Side-chain changes in a nanobody against a ThiS family protein

The target was a ThiS family protein from Planctomycetia, possibly a single domain of a longer chain, and the binder was a nanobody of 118 residues. Every structure and outcome described here was computed, and none was measured.

Target sequence: MPTVFIPAQLRGLTSGQAQVEVAATTVAEAIAQLDEQFPGIRARLCQGENLIPGLQVSVDDRFTRQGLSARLQAASEVHFLPVIGGG

Starting nanobody: QVQLVESGGGLVQAGGSLRLSCVVSGSTASDYLVGWYRQAPGKQRELVAAILSSGTALYVDSVKGRFTISKDNAKKTVYLQMNSLKPEDTADYFCNLIDLDNPSNSVWGQGTQVTVSS

Residues are numbered sequentially along each chain, without an antibody numbering scheme. The starting design met the target with its framework as well as its loops. Along the target's tail, binder L33 lay against L81 and V83, while binder Y37 and W108 covered I84, with Y37 also hydrogen bonding to its backbone. In CDR3, binder I98, L100 and P103 gathered around target P82.

Nearby, binder L47, A50 and L58 surrounded target F63, and the backbone of binder Y59 paired with that of target D61 and F63. Both chains have a D61: the binder's formed a salt bridge with target R62, and the target's formed one with binder K64.

Each variant was made from the best design so far, called the reference, and compared with it.

Variant 1. The first substitution was L to V at position 58, in CDR2, where the leucine rested against target S58, D61 and F63. The predicted call was sharply reduced binding. The variant found no convincing placement on the target, so its contacts could not be read. Valine is shorter and branches next to the backbone, and it may have fallen short of the surface that leucine covered. The starting design remained the reference.

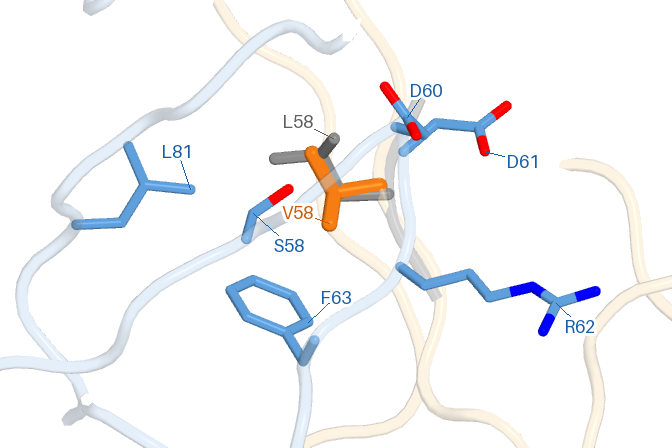
L to V at position 58 near target S58, D61 and F63, with the old side chain in gray, the new one in orange and target residues in blue. Dashes in these pictures mark polar contacts in a single prediction; the text follows the consensus of the predictions, so the two can differ.

Variant 2. Next came D to Y at position 101, a CDR3 residue that only grazed target A8. The computed verdict was much weaker binding. No reliable pose emerged, which left no contacts to explain why this sequence fared so badly. The substitution was dropped.

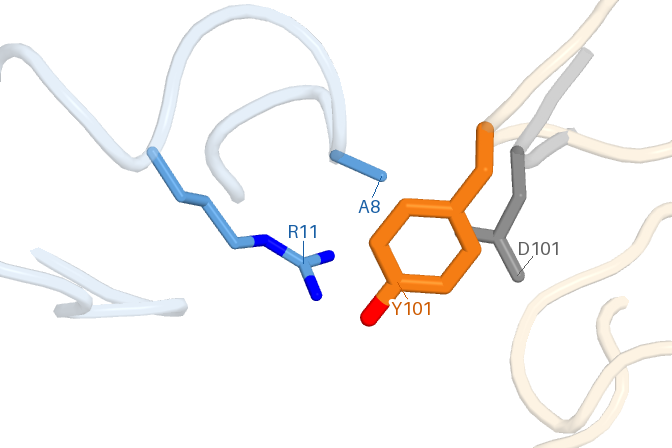
D to Y at position 101, shown with target A8 and R11.

Variant 3. In CDR1, the change was D to Y at position 31, where the aspartate made only faint contact with target A8. The predicted effect was weaker binding. The tyrosine did settle against A8, but it removed a negative charge from the neighborhood of target R11, and the extra packing may have been poor compensation. The reference stayed as it was.

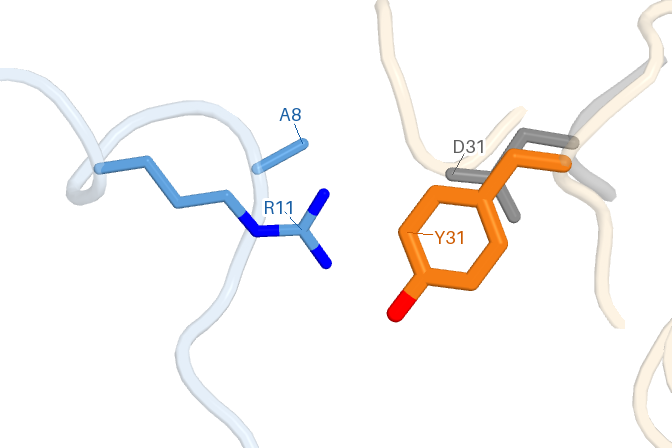
D to Y at position 31, shown with target A8 and R11.

Variant 4. The same aspartate, at the fringe of target A8, was changed another way: D to E at position 31. The modelled complex seemed more tightly bound. The glutamate formed a salt bridge with target R11, although binder L47 lost contact with target V83. Glutamate carries the same charge on a side chain one carbon longer, which probably supplied the reach needed to meet the arginine. This design, with E31, became the reference.

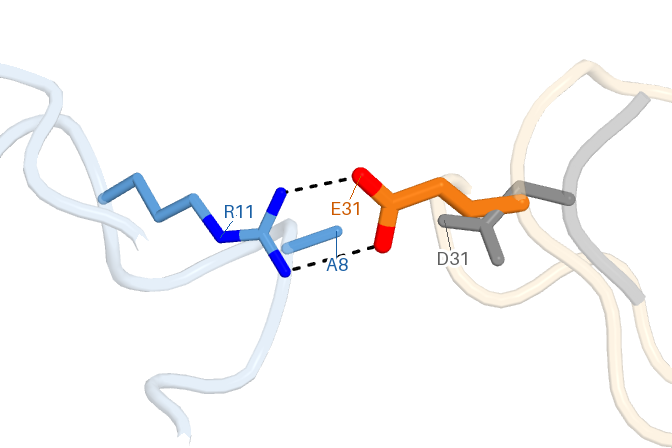
D to E at position 31, shown with target A8 and R11.

Variant 5. This variant made L to F at position 58, replacing the leucine that lay on target S58, D61 and F63. Introducing it raised the predicted affinity. The phenylalanine kept those partners and extended to target H79 and L81. Elsewhere, binder L47 regained target V83 and binder L33 let go of target L81. A flat, nonpolar ring appeared well suited to spanning the neighboring strands here. F58 joined E31 in the reference.

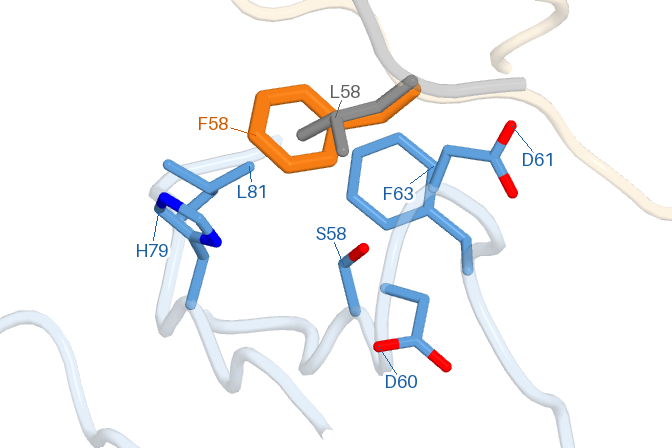
L to F at position 58, shown with target S58, D61, F63, H79 and L81.

Variant 6. Three substitutions came together: T to V at position 56, F to R at position 58 and N to D at position 96. Binder T56 had brushed target H79, F58 had covered the patch around target F63 and L81, and N96 had brushed target I84. With these changes, predicted binding was badly compromised, and no trustworthy pose was found. Putting a charged, flexible arginine in place of the ring was a plausible cause, but its effect could not be separated from the other two. None was kept.

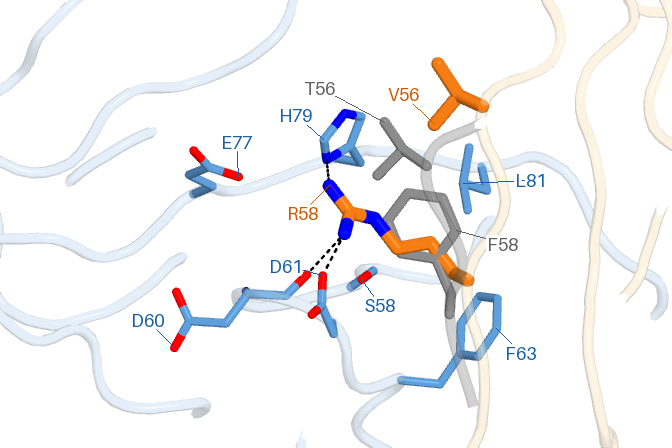
F to R at position 58 and T to V at position 56, shown with target S58, F63, E77, H79 and L81.

Variant 7. The substitution was I to Y at position 98, in CDR3, where the isoleucine sat against target P82 and I84. The prediction came back as reduced binding. Tyrosine touched the same residues, but binder P103 lost its contact with target P82 while binder L33 gained one. The larger ring may have disturbed how the loop fitted around that proline. The reference kept I98.

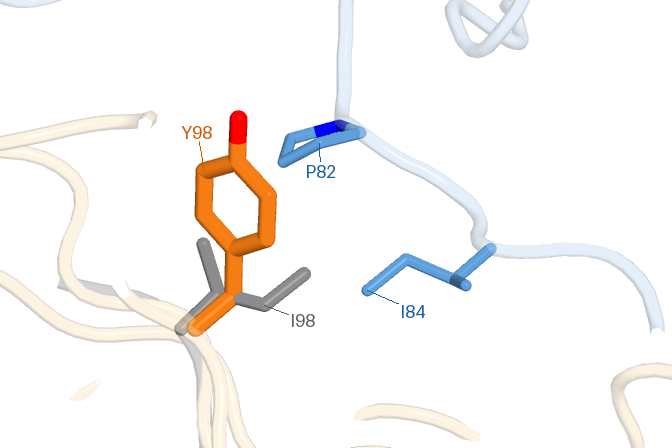
I to Y at position 98, shown with target P82 and I84.

Variant 8. Back in CDR2, the change was Y to M at position 59, whose backbone hydrogen bonded to the backbone of target D61 and F63. The modelled verdict was weaker binding. Methionine preserved those bonds, so the contacts did not explain the decline. The tyrosine ring may have helped hold this stretch of the nanobody in shape, and it was retained.

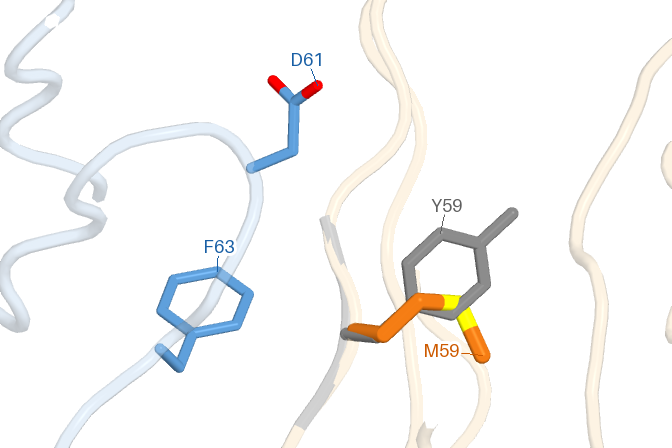
Y to M at position 59, shown with target D61 and F63.

Variant 9. This variant carried A to P at position 29, a CDR1 site with no lasting contact with the target. The expected effect was binding neither stronger nor weaker. Proline also stayed clear of the target, and a close approach between the positive charges of binder K64 and target R62 disappeared without evident benefit. The loop seemed to tolerate the stiffer residue, but the reference did not change.

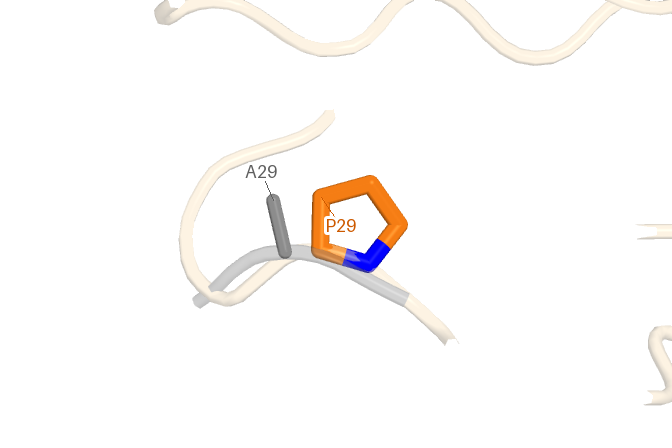
A to P at position 29, with no target residue close enough to be drawn.

Variant 10. The next substitution was N to I at position 96, at the base of CDR3, where the asparagine just reached target I84. The computed complex seemed more loosely bound. Isoleucine made fuller contact with I84, but binder Y37 and L47 both lost target V83. The branched side chain may have nudged the target's tail away from the framework, trading established contacts for a new one. N96 stayed.

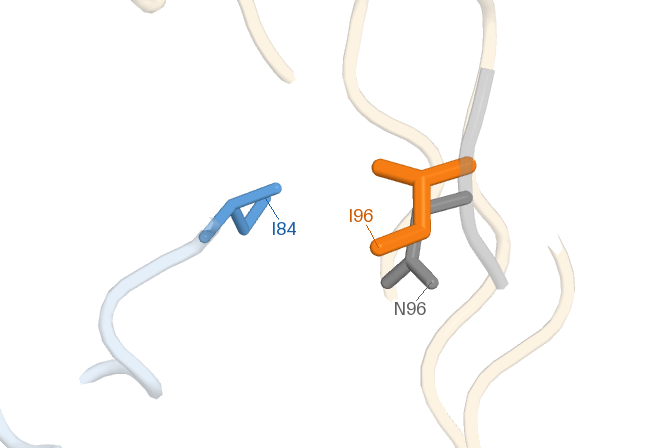
N to I at position 96, shown with target I84.

Variant 11. Here the change was E to S at position 31, replacing the partner in the salt bridge with target R11. Introducing serine lowered the predicted affinity. Short and uncharged, it made no consistent contact with the target, and binder Y37 also slipped off target V83. The result supported the idea that this site benefited from an acid long enough to reach R11. E31 was retained.

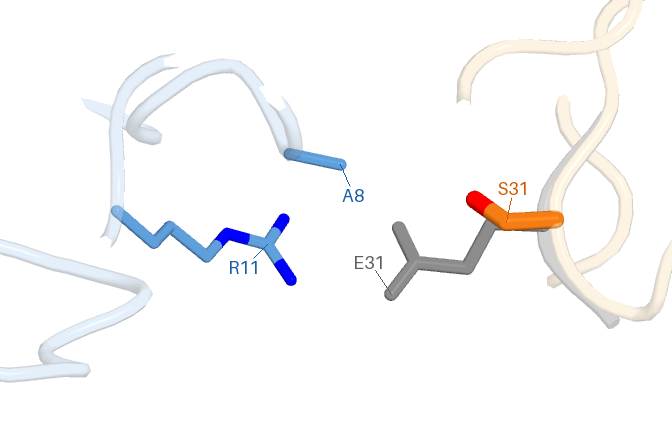
E to S at position 31, shown with target A8 and R11.

Variant 12. This variant tried D to H at position 101, where the aspartate now skimmed target A8 and Q9. Predicted binding was essentially untouched. Histidine rested against A8, showing that the model could accommodate a ring here, though the added contact brought no clear advantage. The reference kept D101.

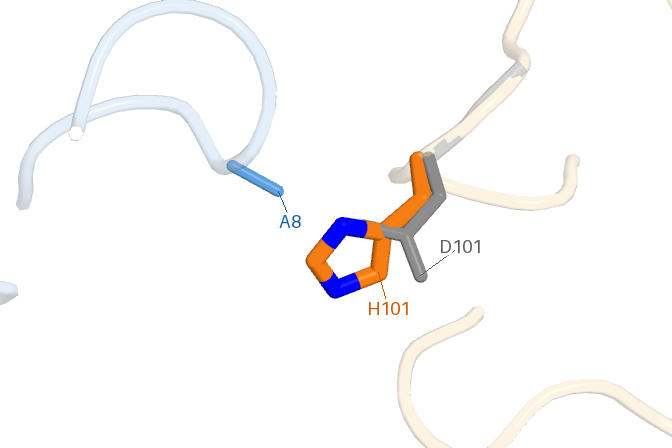
D to H at position 101, shown with target A8.

Variant 13. One residue earlier in CDR3, the substitution was L to I at position 100, where the leucine lay against target P82. The predicted call was a large loss of binding. Isoleucine still touched P82, while binder L52 gained target L81 and binder Y37 lost target V83. These small shifts did not account for so steep a fall. Moving the branch closer to the backbone may have altered the loop's preferred shape. L100 stayed.

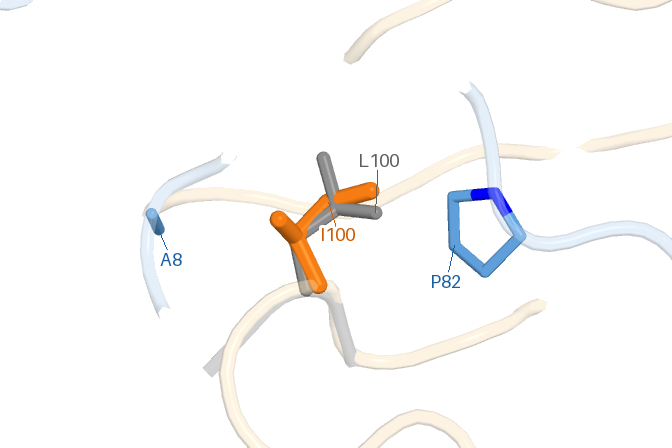
L to I at position 100, shown with target A8 and P82.

Variant 14. The change was F to N at position 58, replacing the ring that spanned target S58, D61, F63, H79 and L81. The computed verdict was greatly reduced binding. Asparagine hydrogen bonded to target S58 and still touched F63, but gave up D61, H79 and L81. Binder L33 and L52 picked up target L81, and binder Y37 lost target V83. A small polar group was apparently no replacement for broad nonpolar coverage, even with a hydrogen bond. F58 was kept.

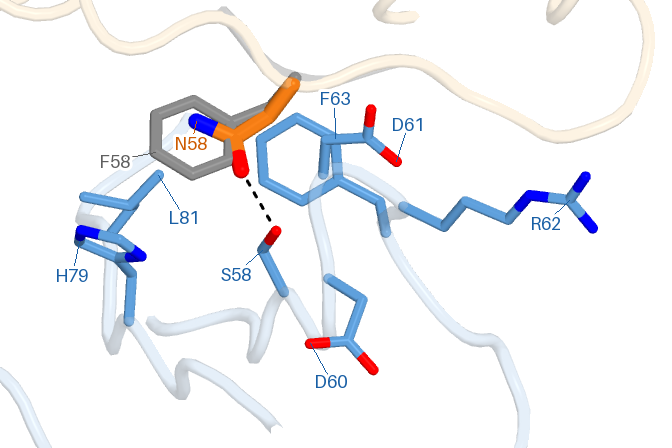
F to N at position 58, shown with target S58, D61, F63, H79 and L81.

Variant 15. This variant combined E to T at position 31, N to D at position 96 and I to Y at position 98. In the reference, binder E31 paired with target R11, N96 grazed target I84, and I98 touched target P82 and I84. The predicted effect was far weaker binding. Neither T31 nor D96 held a contact, Y98 kept only P82, and binder P103 and Y37 lost target P82 and V83, respectively. Removing the salt bridge and installing Y98 had each been unfavorable separately, so both probably contributed, while the share of D96 was unknown. The set was discarded.

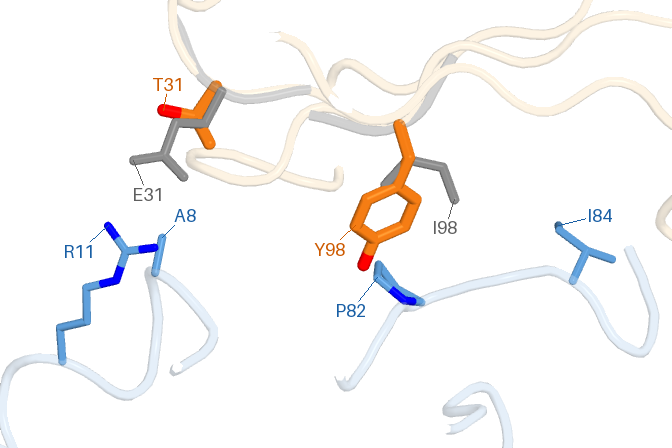
I to Y at position 98 and E to T at position 31, shown with target A8, R11, P82 and I84.

Variant 16. Another combination brought A to P at position 29, D to Y at position 101 and S to Y at position 106. Binder A29 had stood clear of the target, D101 had skimmed target A8 and Q9, and S106 had lightly touched target I84. The predicted complex seemed more tightly bound. P29 remained out of contact, Y101 lay on A8, and Y106 lay on I84. The rings may have helped by covering nonpolar surface at the rim, but no single change could be credited. P29 alone had been neutral, Y106 was never tried alone, and Y101 alone had done very poorly in the starting design, suggesting that its effect depended on the surrounding sequence. All three entered the reference.

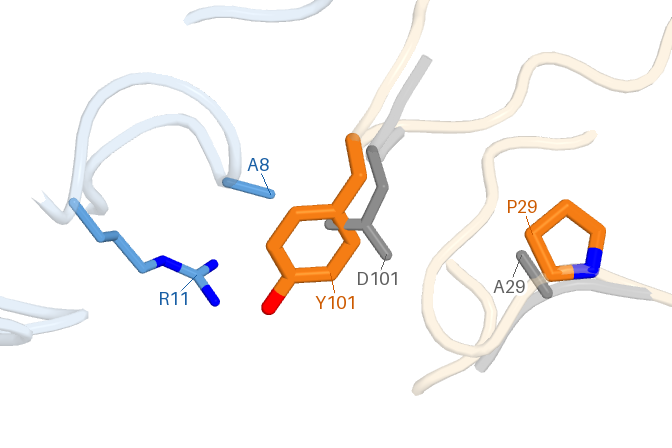
D to Y at position 101 and A to P at position 29, shown with target A8 and R11.

Variant 17. In CDR2, the substitution was A to L at position 50, where the alanine's methyl group met target F63. Introducing leucine lowered the predicted affinity steeply. It touched both F63 and L81 of the target, but binder V60 lost its contact with F63. The space was probably already well filled, so that a larger residue crowded the packing around that ring. The reference kept A50.

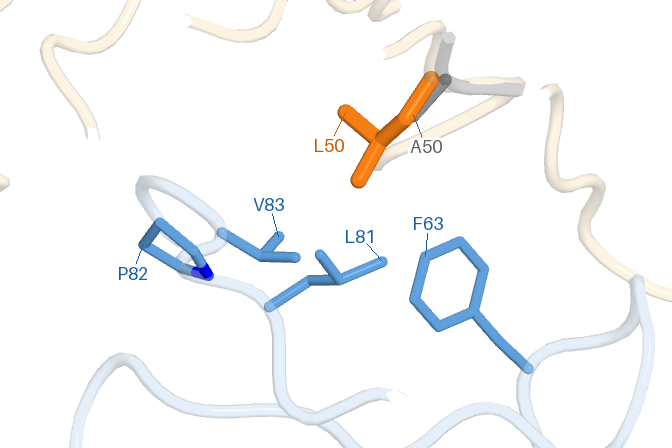
A to L at position 50, shown with target F63, L81, P82 and V83.

Variant 18. This variant made F to W at position 58, where the phenylalanine bridged target S58, D61 and F63 to H79 and L81. With tryptophan, modelled binding was severely compromised. The nanobody adopted a different pose, in which W58 touched only F63. The double ring was probably too bulky for the space that phenylalanine occupied, and the reference was unchanged.

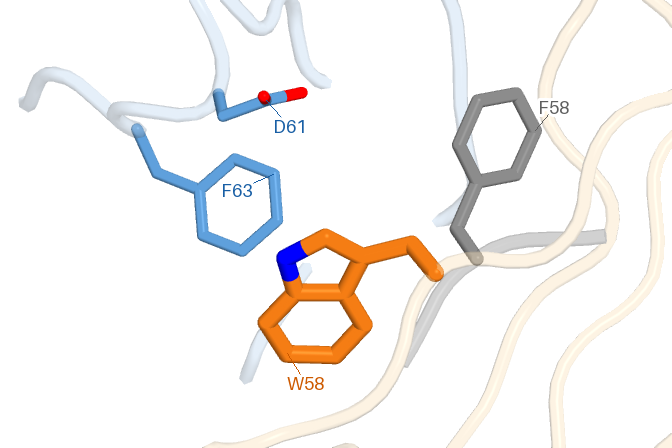
F to W at position 58, shown with target D61 and F63 and with the old binder laid onto the new pose.

The best design overall was variant 16, which carried P29, E31, F58, Y101 and Y106. Its interface was predicted with confidence, and its computed binding was far better than that of the starting design.

Final nanobody: QVQLVESGGGLVQAGGSLRLSCVVSGSTPSEYLVGWYRQAPGKQRELVAAILSSGTAFYVDSVKGRFTISKDNAKKTVYLQMNSLKPEDTADYFCNLIDLYNPSNYVWGQGTQVTVSS

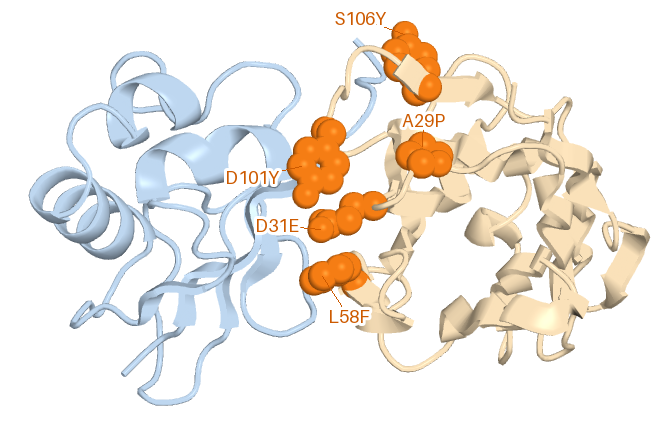
The whole final complex, with the target in pale blue, the binder in pale orange and side chains that differ from the start as orange spheres.

For this target, the predictions favored closely fitted nonpolar packing around its F63 and along its L81 to I84. Binder position 58 was especially selective: phenylalanine did best, leucine served, and valine, asparagine and tryptophan all fared far worse. Beside it, the predictions preferred a small alanine at 50 and tyrosine at 59, whose backbone paired with the target's. Along the target's tail, they favored binder I98 and L100 against P82, with framework Y37, L47 and W108 covering V83 and I84.

At the edges, the predictions favored glutamate at binder position 31 to reach target R11, while binder D61 and K64 kept their salt bridges to target R62 and D61. Tyrosines at binder 101 and 106 were favored only as a set with P29. The changes to avoid were added bulk at binder 50 or 98, isoleucine at 96 or 100, and loss of the acid at 31. Several variants gained a contact and still lost predicted affinity, so a new contact was worth judging by what it displaced.